# Designing a nanobody against a lumazine-binding protein

Target, a lumazine-binding protein from an unclassified Mesorhizobium: MRAAFHPRASIIGNFQGAVEWLSVDAYVGEVMGAGLPPNTSPNWTVASLDITGDAATVKVEDEFGTTRFTDYLSLLKIAGEWKIVIKLYHLHH

Starting nanobody, numbered sequentially along the chain: QVQLVETGGGLVQPGGSLRLSCTASGFISRSSGMTWYRQAPGKQRELVAVIIPRYDYTNYTDSVRGRFTISRDNTKNMVYLQMNSLKPEDTAVYYCNVGYYDSWGQGTQVTVSS

All structures and changes in binding described here come from computation, not experiment.

## 1. S29R

The CDR1 swap S29R is computed to be favorable. Serine hydrogen-bonds to the target's E20, whereas arginine lies against target L22 and forms a salt bridge with E30. A long, positive side chain probably suits this mix of nonpolar surface and acid. The mutant becomes the parent, the design on which further swaps are made.

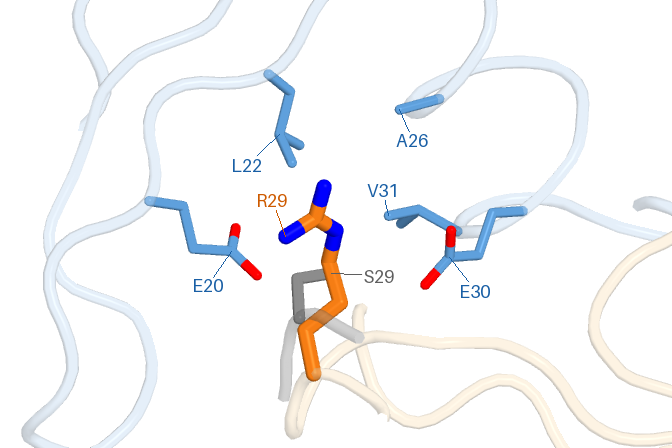
S29R near target E20, L22 and E30, with the old side chain gray, the new one orange and the target blue. Dashes in these pictures mark polar contacts in a single prediction; the text goes by what most predictions agree on, which may be fewer bonds.

## 2. S32K, G99N and Y101F

This mutant is far inferior by the score. Lysine only grazes target E30, which S32 hydrogen-bonded, and F101 loses the tyrosine's contacts with target G29 and E30. N99 gains a hydrogen bond to the E30 backbone, but the pose shifts and binder G33 loses its own backbone bond there. Disruption around E30 may outweigh the added positive charge.

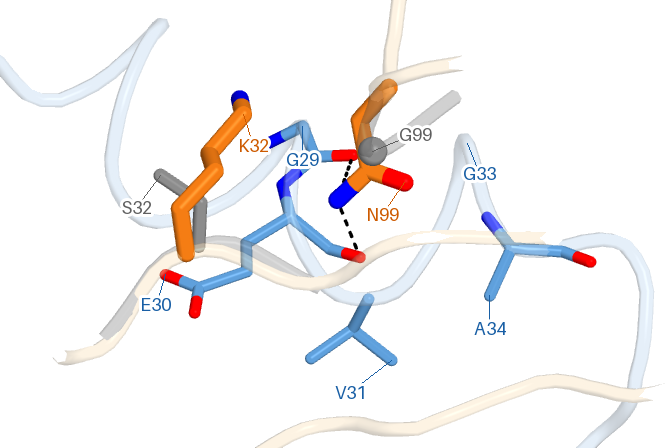
S32K and G99N beside target G29, E30 and G33.

## 3. R29S and G99D

Combining R29S with G99D is computed to be unfavorable. The restored serine hydrogen-bonds to target E20 and E30 but gives up the salt bridge and the L22 contact. D99 bonds to the backbone of target A34, while binder G33 loses its backbone bond to E30. Undoing the first mutant's gain probably explains some of the decline.

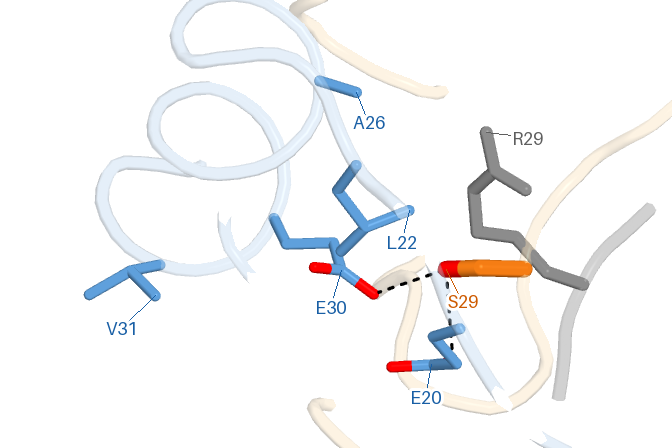
R29S among target E20, L22 and E30.

## 4. Y57G, N59R and Y101S

By the score, these three swaps together are inferior to the parent. Glycine removes a ring that rested on target L36, P37 and F64, and S101 no longer holds target G29 or E30. R59 reaches L36 and hydrogen-bonds to the P37 backbone, apparently too little to replace two aromatic side chains.

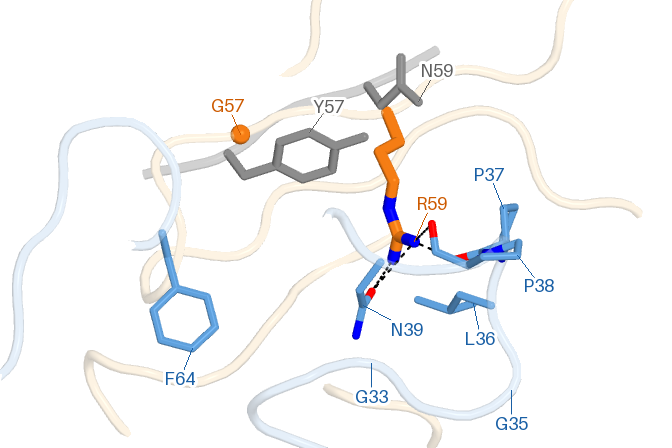
Y57G and N59R near target L36, P37 and F64.

## 5. R54S and Y101R

The pairing of R54S and Y101R is computed to be strongly unfavorable. The mutant cannot be docked reliably, so only the old contacts offer clues. R54 lies across target Y27, V31 and F69, a surface that serine is probably too short to cover. Moving a positive charge away from target K87 does not rescue the mutant, though Y101R may share the blame.

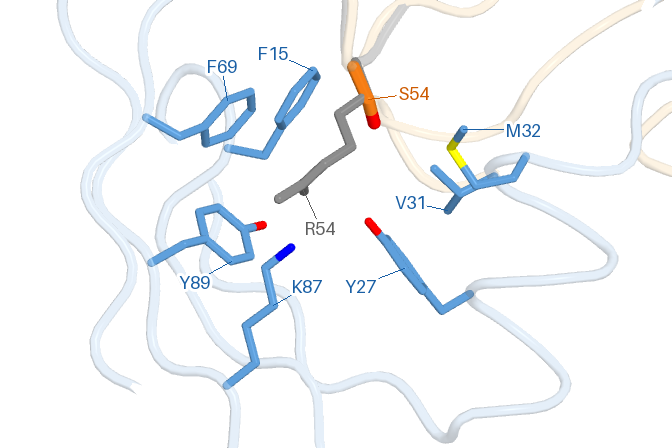
R54S with target Y27, V31, F69 and K87.

## 6. P53I and Y55F

With P53I and Y55F, the design is much inferior by the score. Proline sits against target F15, which isoleucine merely brushes. F55 keeps target M32 and F64 and adds V31, but loses P42, T67 and F69. Proline restricts the backbone, so its removal may loosen CDR2, although the effects of the two swaps cannot be separated.

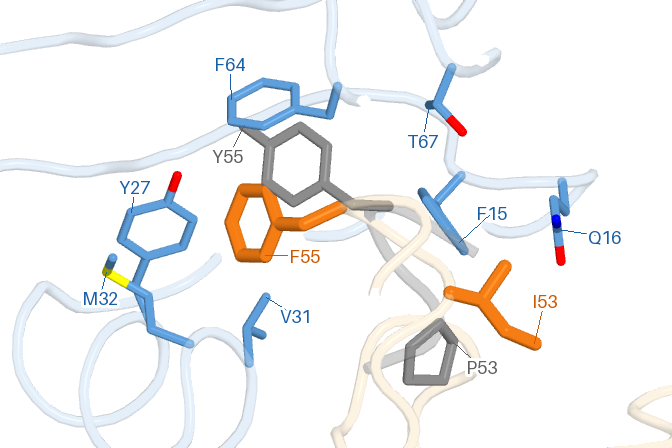
P53I and Y55F near target F15, M32, F64 and T67.

## 7. R54A, D56W and Y101G

This combination is computed to be highly unfavorable, and no dependable pose emerges. Alanine cannot span the target surface that R54 covered, and glycine removes the ring beside target G29 and E30. Tryptophan adds bulk where D56 only skimmed target T67. Any of the three could contribute.

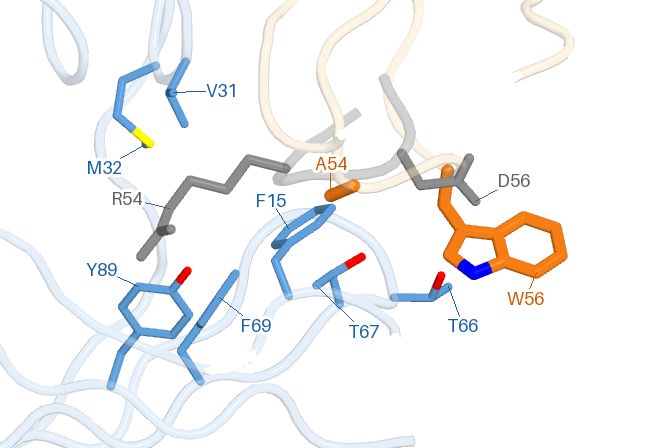
R54A and D56W beside target V31, T67 and F69.

## 8. S31G

S31G alone leaves the mutant far inferior by the score. Serine nestles against target F15 and V31 and hydrogen-bonds to E20, while glycine makes only faint contact. The pose moves, and the binder's neighboring S32 loses its hold on target E30. This small side chain appears to keep CDR1 in register.

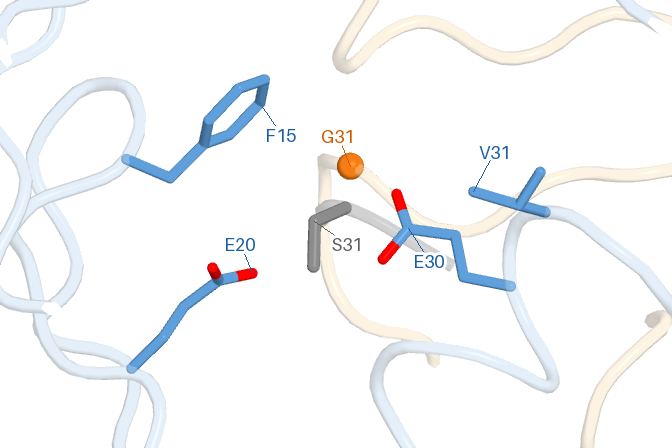
S31G among target F15, E20, E30 and V31.

## 9. G33S and I52L

Together, G33S and I52L are computed to be favorable. S33 keeps the backbone-to-backbone bond with target E30 and adds a side-chain bond to that same backbone, though glycine's bond to V31 is lost. L52 retains target M32 and trades G35 for the more hydrophobic L36. Binder Y55 also gains a hydrogen bond to target D62. Either swap could supply the benefit, and both pass into the new parent.

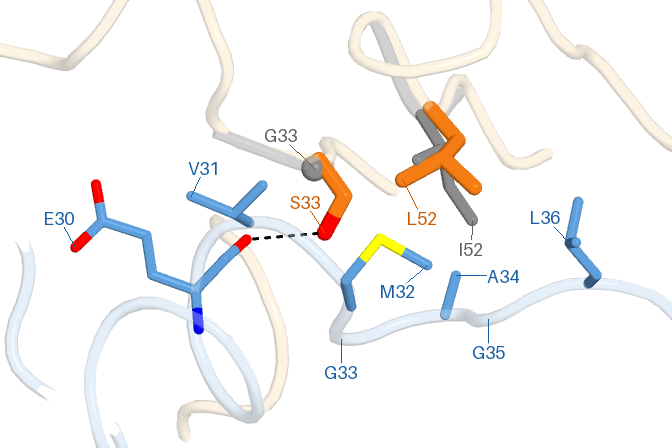
G33S and I52L along target residues E30 to L36.

## 10. I28D and G99D

Introducing I28D and G99D makes the design markedly inferior by the score, with no trustworthy placement on the target. I28 has no lasting contact and G99 only glancing ones, so lost contacts do not explain the result. Two new acids near target E20 and E30 might be repelled, or might alter the loops.

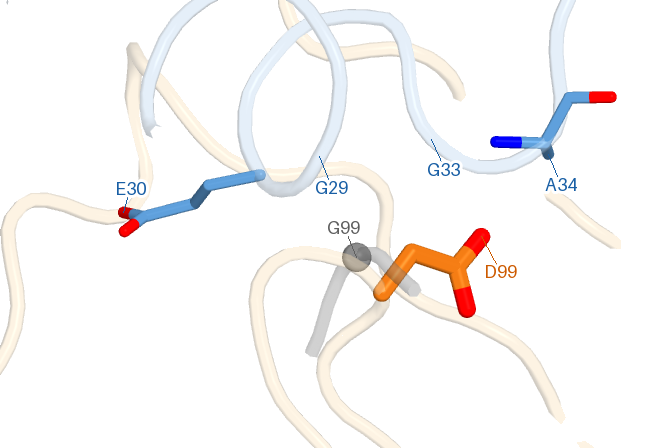
G99D overlaid on the parent's pose, near target G29, E30 and G33.

## 11. R29M and S32D

The mutant carrying R29M and S32D is computed to be very unfavorable, and its pose is uncertain. Methionine cannot form R29's salt bridge with target E30. Aspartate puts a negative charge where S32 hydrogen-bonded to that same acid. Both changes plausibly work against E30 recognition.

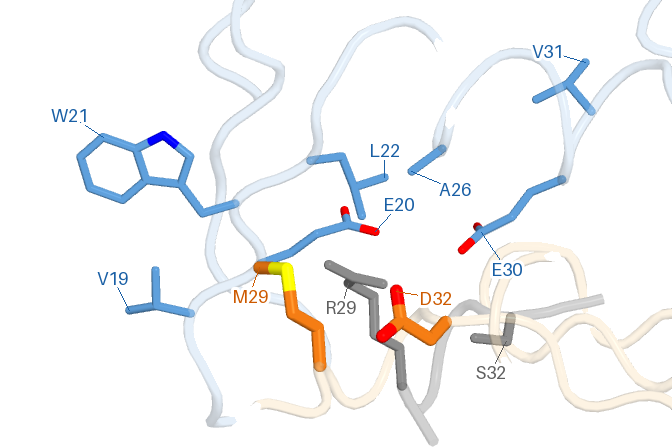
R29M and S32D near target E20, L22 and E30.

## 12. R54N and Y100H

R54N with Y100H is far inferior by the score and yields no reliable complex. In the parent, R54 hydrogen-bonds to target Y27 and covers V31 and F69, while Y100 rests on target G29 and G33. Both replacements are smaller. This third short residue at 54 strengthens the case for length there, though each came with other swaps.

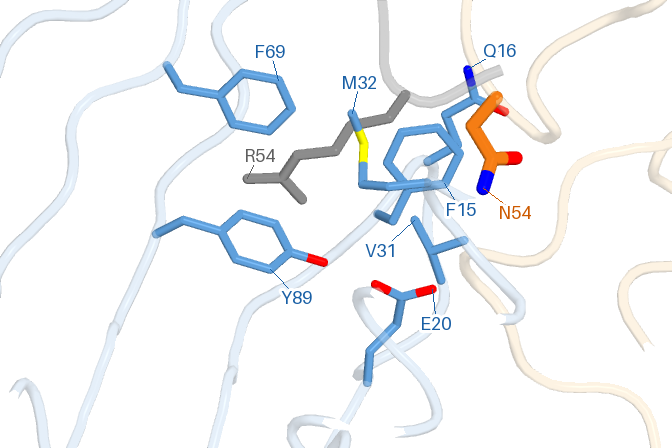
R54N overlaid on the parent's pose, near target F15, V31 and F69.

## 13. I28L and R29S

The computed effect of I28L plus R29S is unfavorable. Neither isoleucine nor leucine at 28 engages the target consistently. S29 touches target E20 but loses L22 and the E30 salt bridge. In agreement with the first mutant, the missing arginine is the likelier cause.

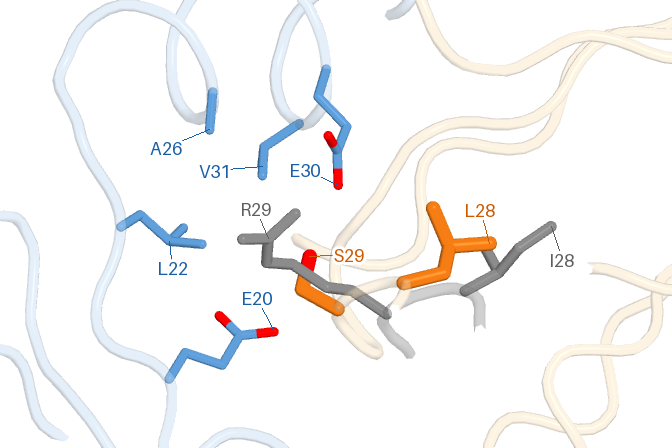
I28L and R29S beside target E20, L22 and E30.

## 14. S31K, S32R and Y55H

These swaps are computed to be severely unfavorable, leaving the binding mode unresolved. Two long, basic residues replace the serines that bond to target E20 and E30, and may not fit despite their complementary charge. Histidine also brings a more polar ring to Y55's largely hydrophobic site at target M32, F64 and F69.

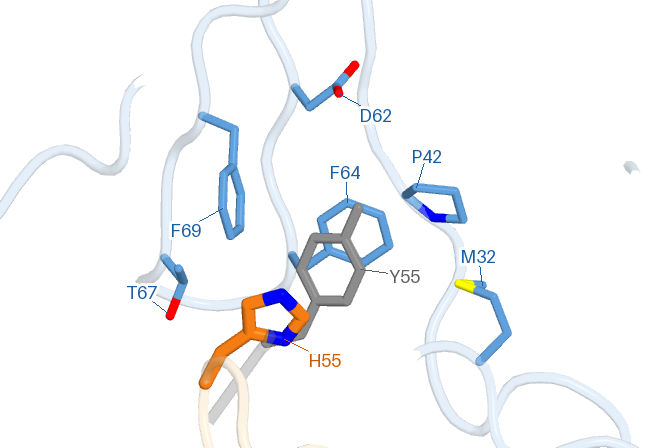
Y55H among target M32, D62, F64 and F69.

## 15. S33Y, R54Y and Y100R

The S33Y, R54Y and Y100R mutant is inferior by the score, despite several new contacts. Y33 keeps the backbone bond to target E30 but lacks serine's side-chain bond. Y54 retains target Y27, V31 and F69 and adds F15, M32 and Y89, and R100 forms salt bridges with target D25 and E30. However, binder S32 loses E30 and L52 loses M32, perhaps because the larger residues displace them.

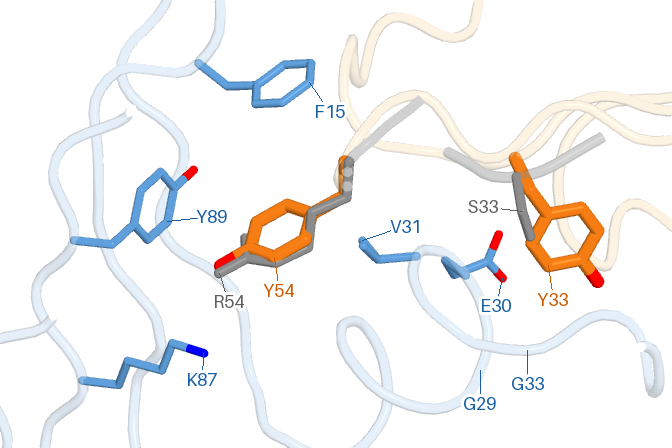
S33Y and R54Y near target F15, E30, V31 and Y89.

## 16. M34K, Y55L and G99E

With M34K, Y55L and G99E, the mutant is superior by the score. L55 keeps target M32, F64 and the backbone bond to T67, but gives up P42, F69 and the D62 hydrogen bond, so tyrosine is dispensable in this combination. Residue 34 stays clear of the target, and E99 only brushes target G35. Elsewhere, binder S33 gains a bond to the backbone of target V31, and L47 meets target G35. The contacts do not reveal which swap helps, and all three are kept.

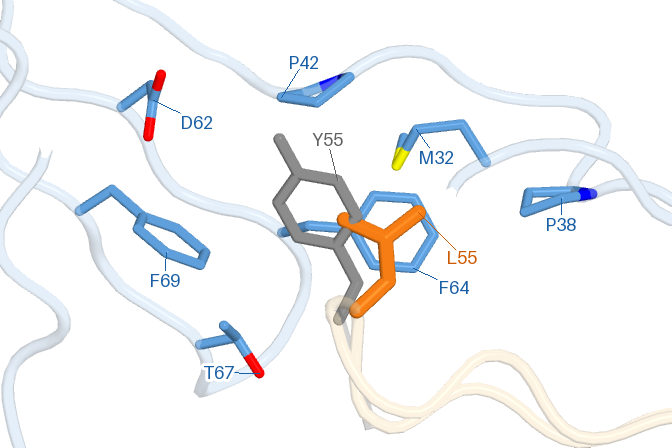
Y55L near target M32, F64, T67 and F69.

## The final design

The last mutant is the best overall. It carries S29R, G33S, M34K, I52L, Y55L and G99E, has a confidently modelled interface, and is far superior to the start by the score.

Final sequence: QVQLVETGGGLVQPGGSLRLSCTASGFIRRSSSKTWYRQAPGKQRELVAVILPRLDYTNYTDSVRGRFTISRDNTKNMVYLQMNSLKPEDTAVYYCNVEYYDSWGQGTQVTVSS

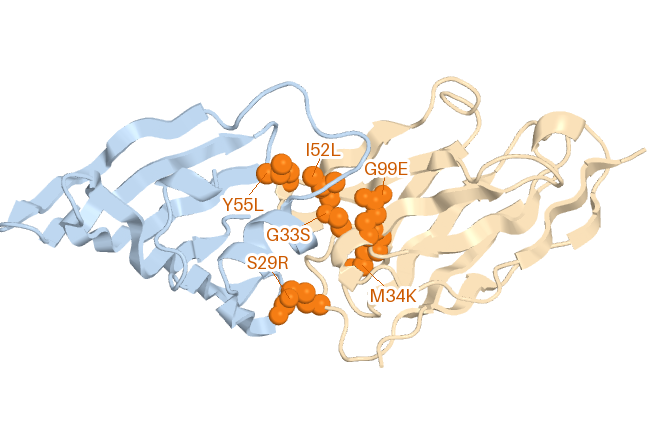
The final complex, with the target pale blue, the binder pale orange and side chains that differ from the start as orange spheres.

## What the predictions favor

The predictions favor a polar CDR1 fitted closely to the target's E20 and E30. Arginine at binder position 29 supplies a salt bridge, and serines at 31, 32 and 33 supply short hydrogen bonds. R29 and S31 have the firmest support, since both positions were tested alone. In CDR3, Y100 and Y101 add hydrogen bonds to target D25 and E30.

For CDR2, the predictions favor covering hydrophobic surface. P53 meets target F15, and the long R54 spans Y27, V31, M32 and F69. Leucine at 55 serves against target M32 and F64, while L52 and Y57, helped by framework L47, line the target loop from A34 to P38.

The changes to avoid are glycine at 31, loss of arginine at 29, charged residues at 31 or 32, short side chains at 54 and removal of P53 or the Y57 and Y101 rings, although most were tested only in combination. Added positive charge does not reliably improve predicted binding, even beside these acids. New contacts appear worthwhile mainly when the serines' hydrogen bonds to target E20 and E30 survive.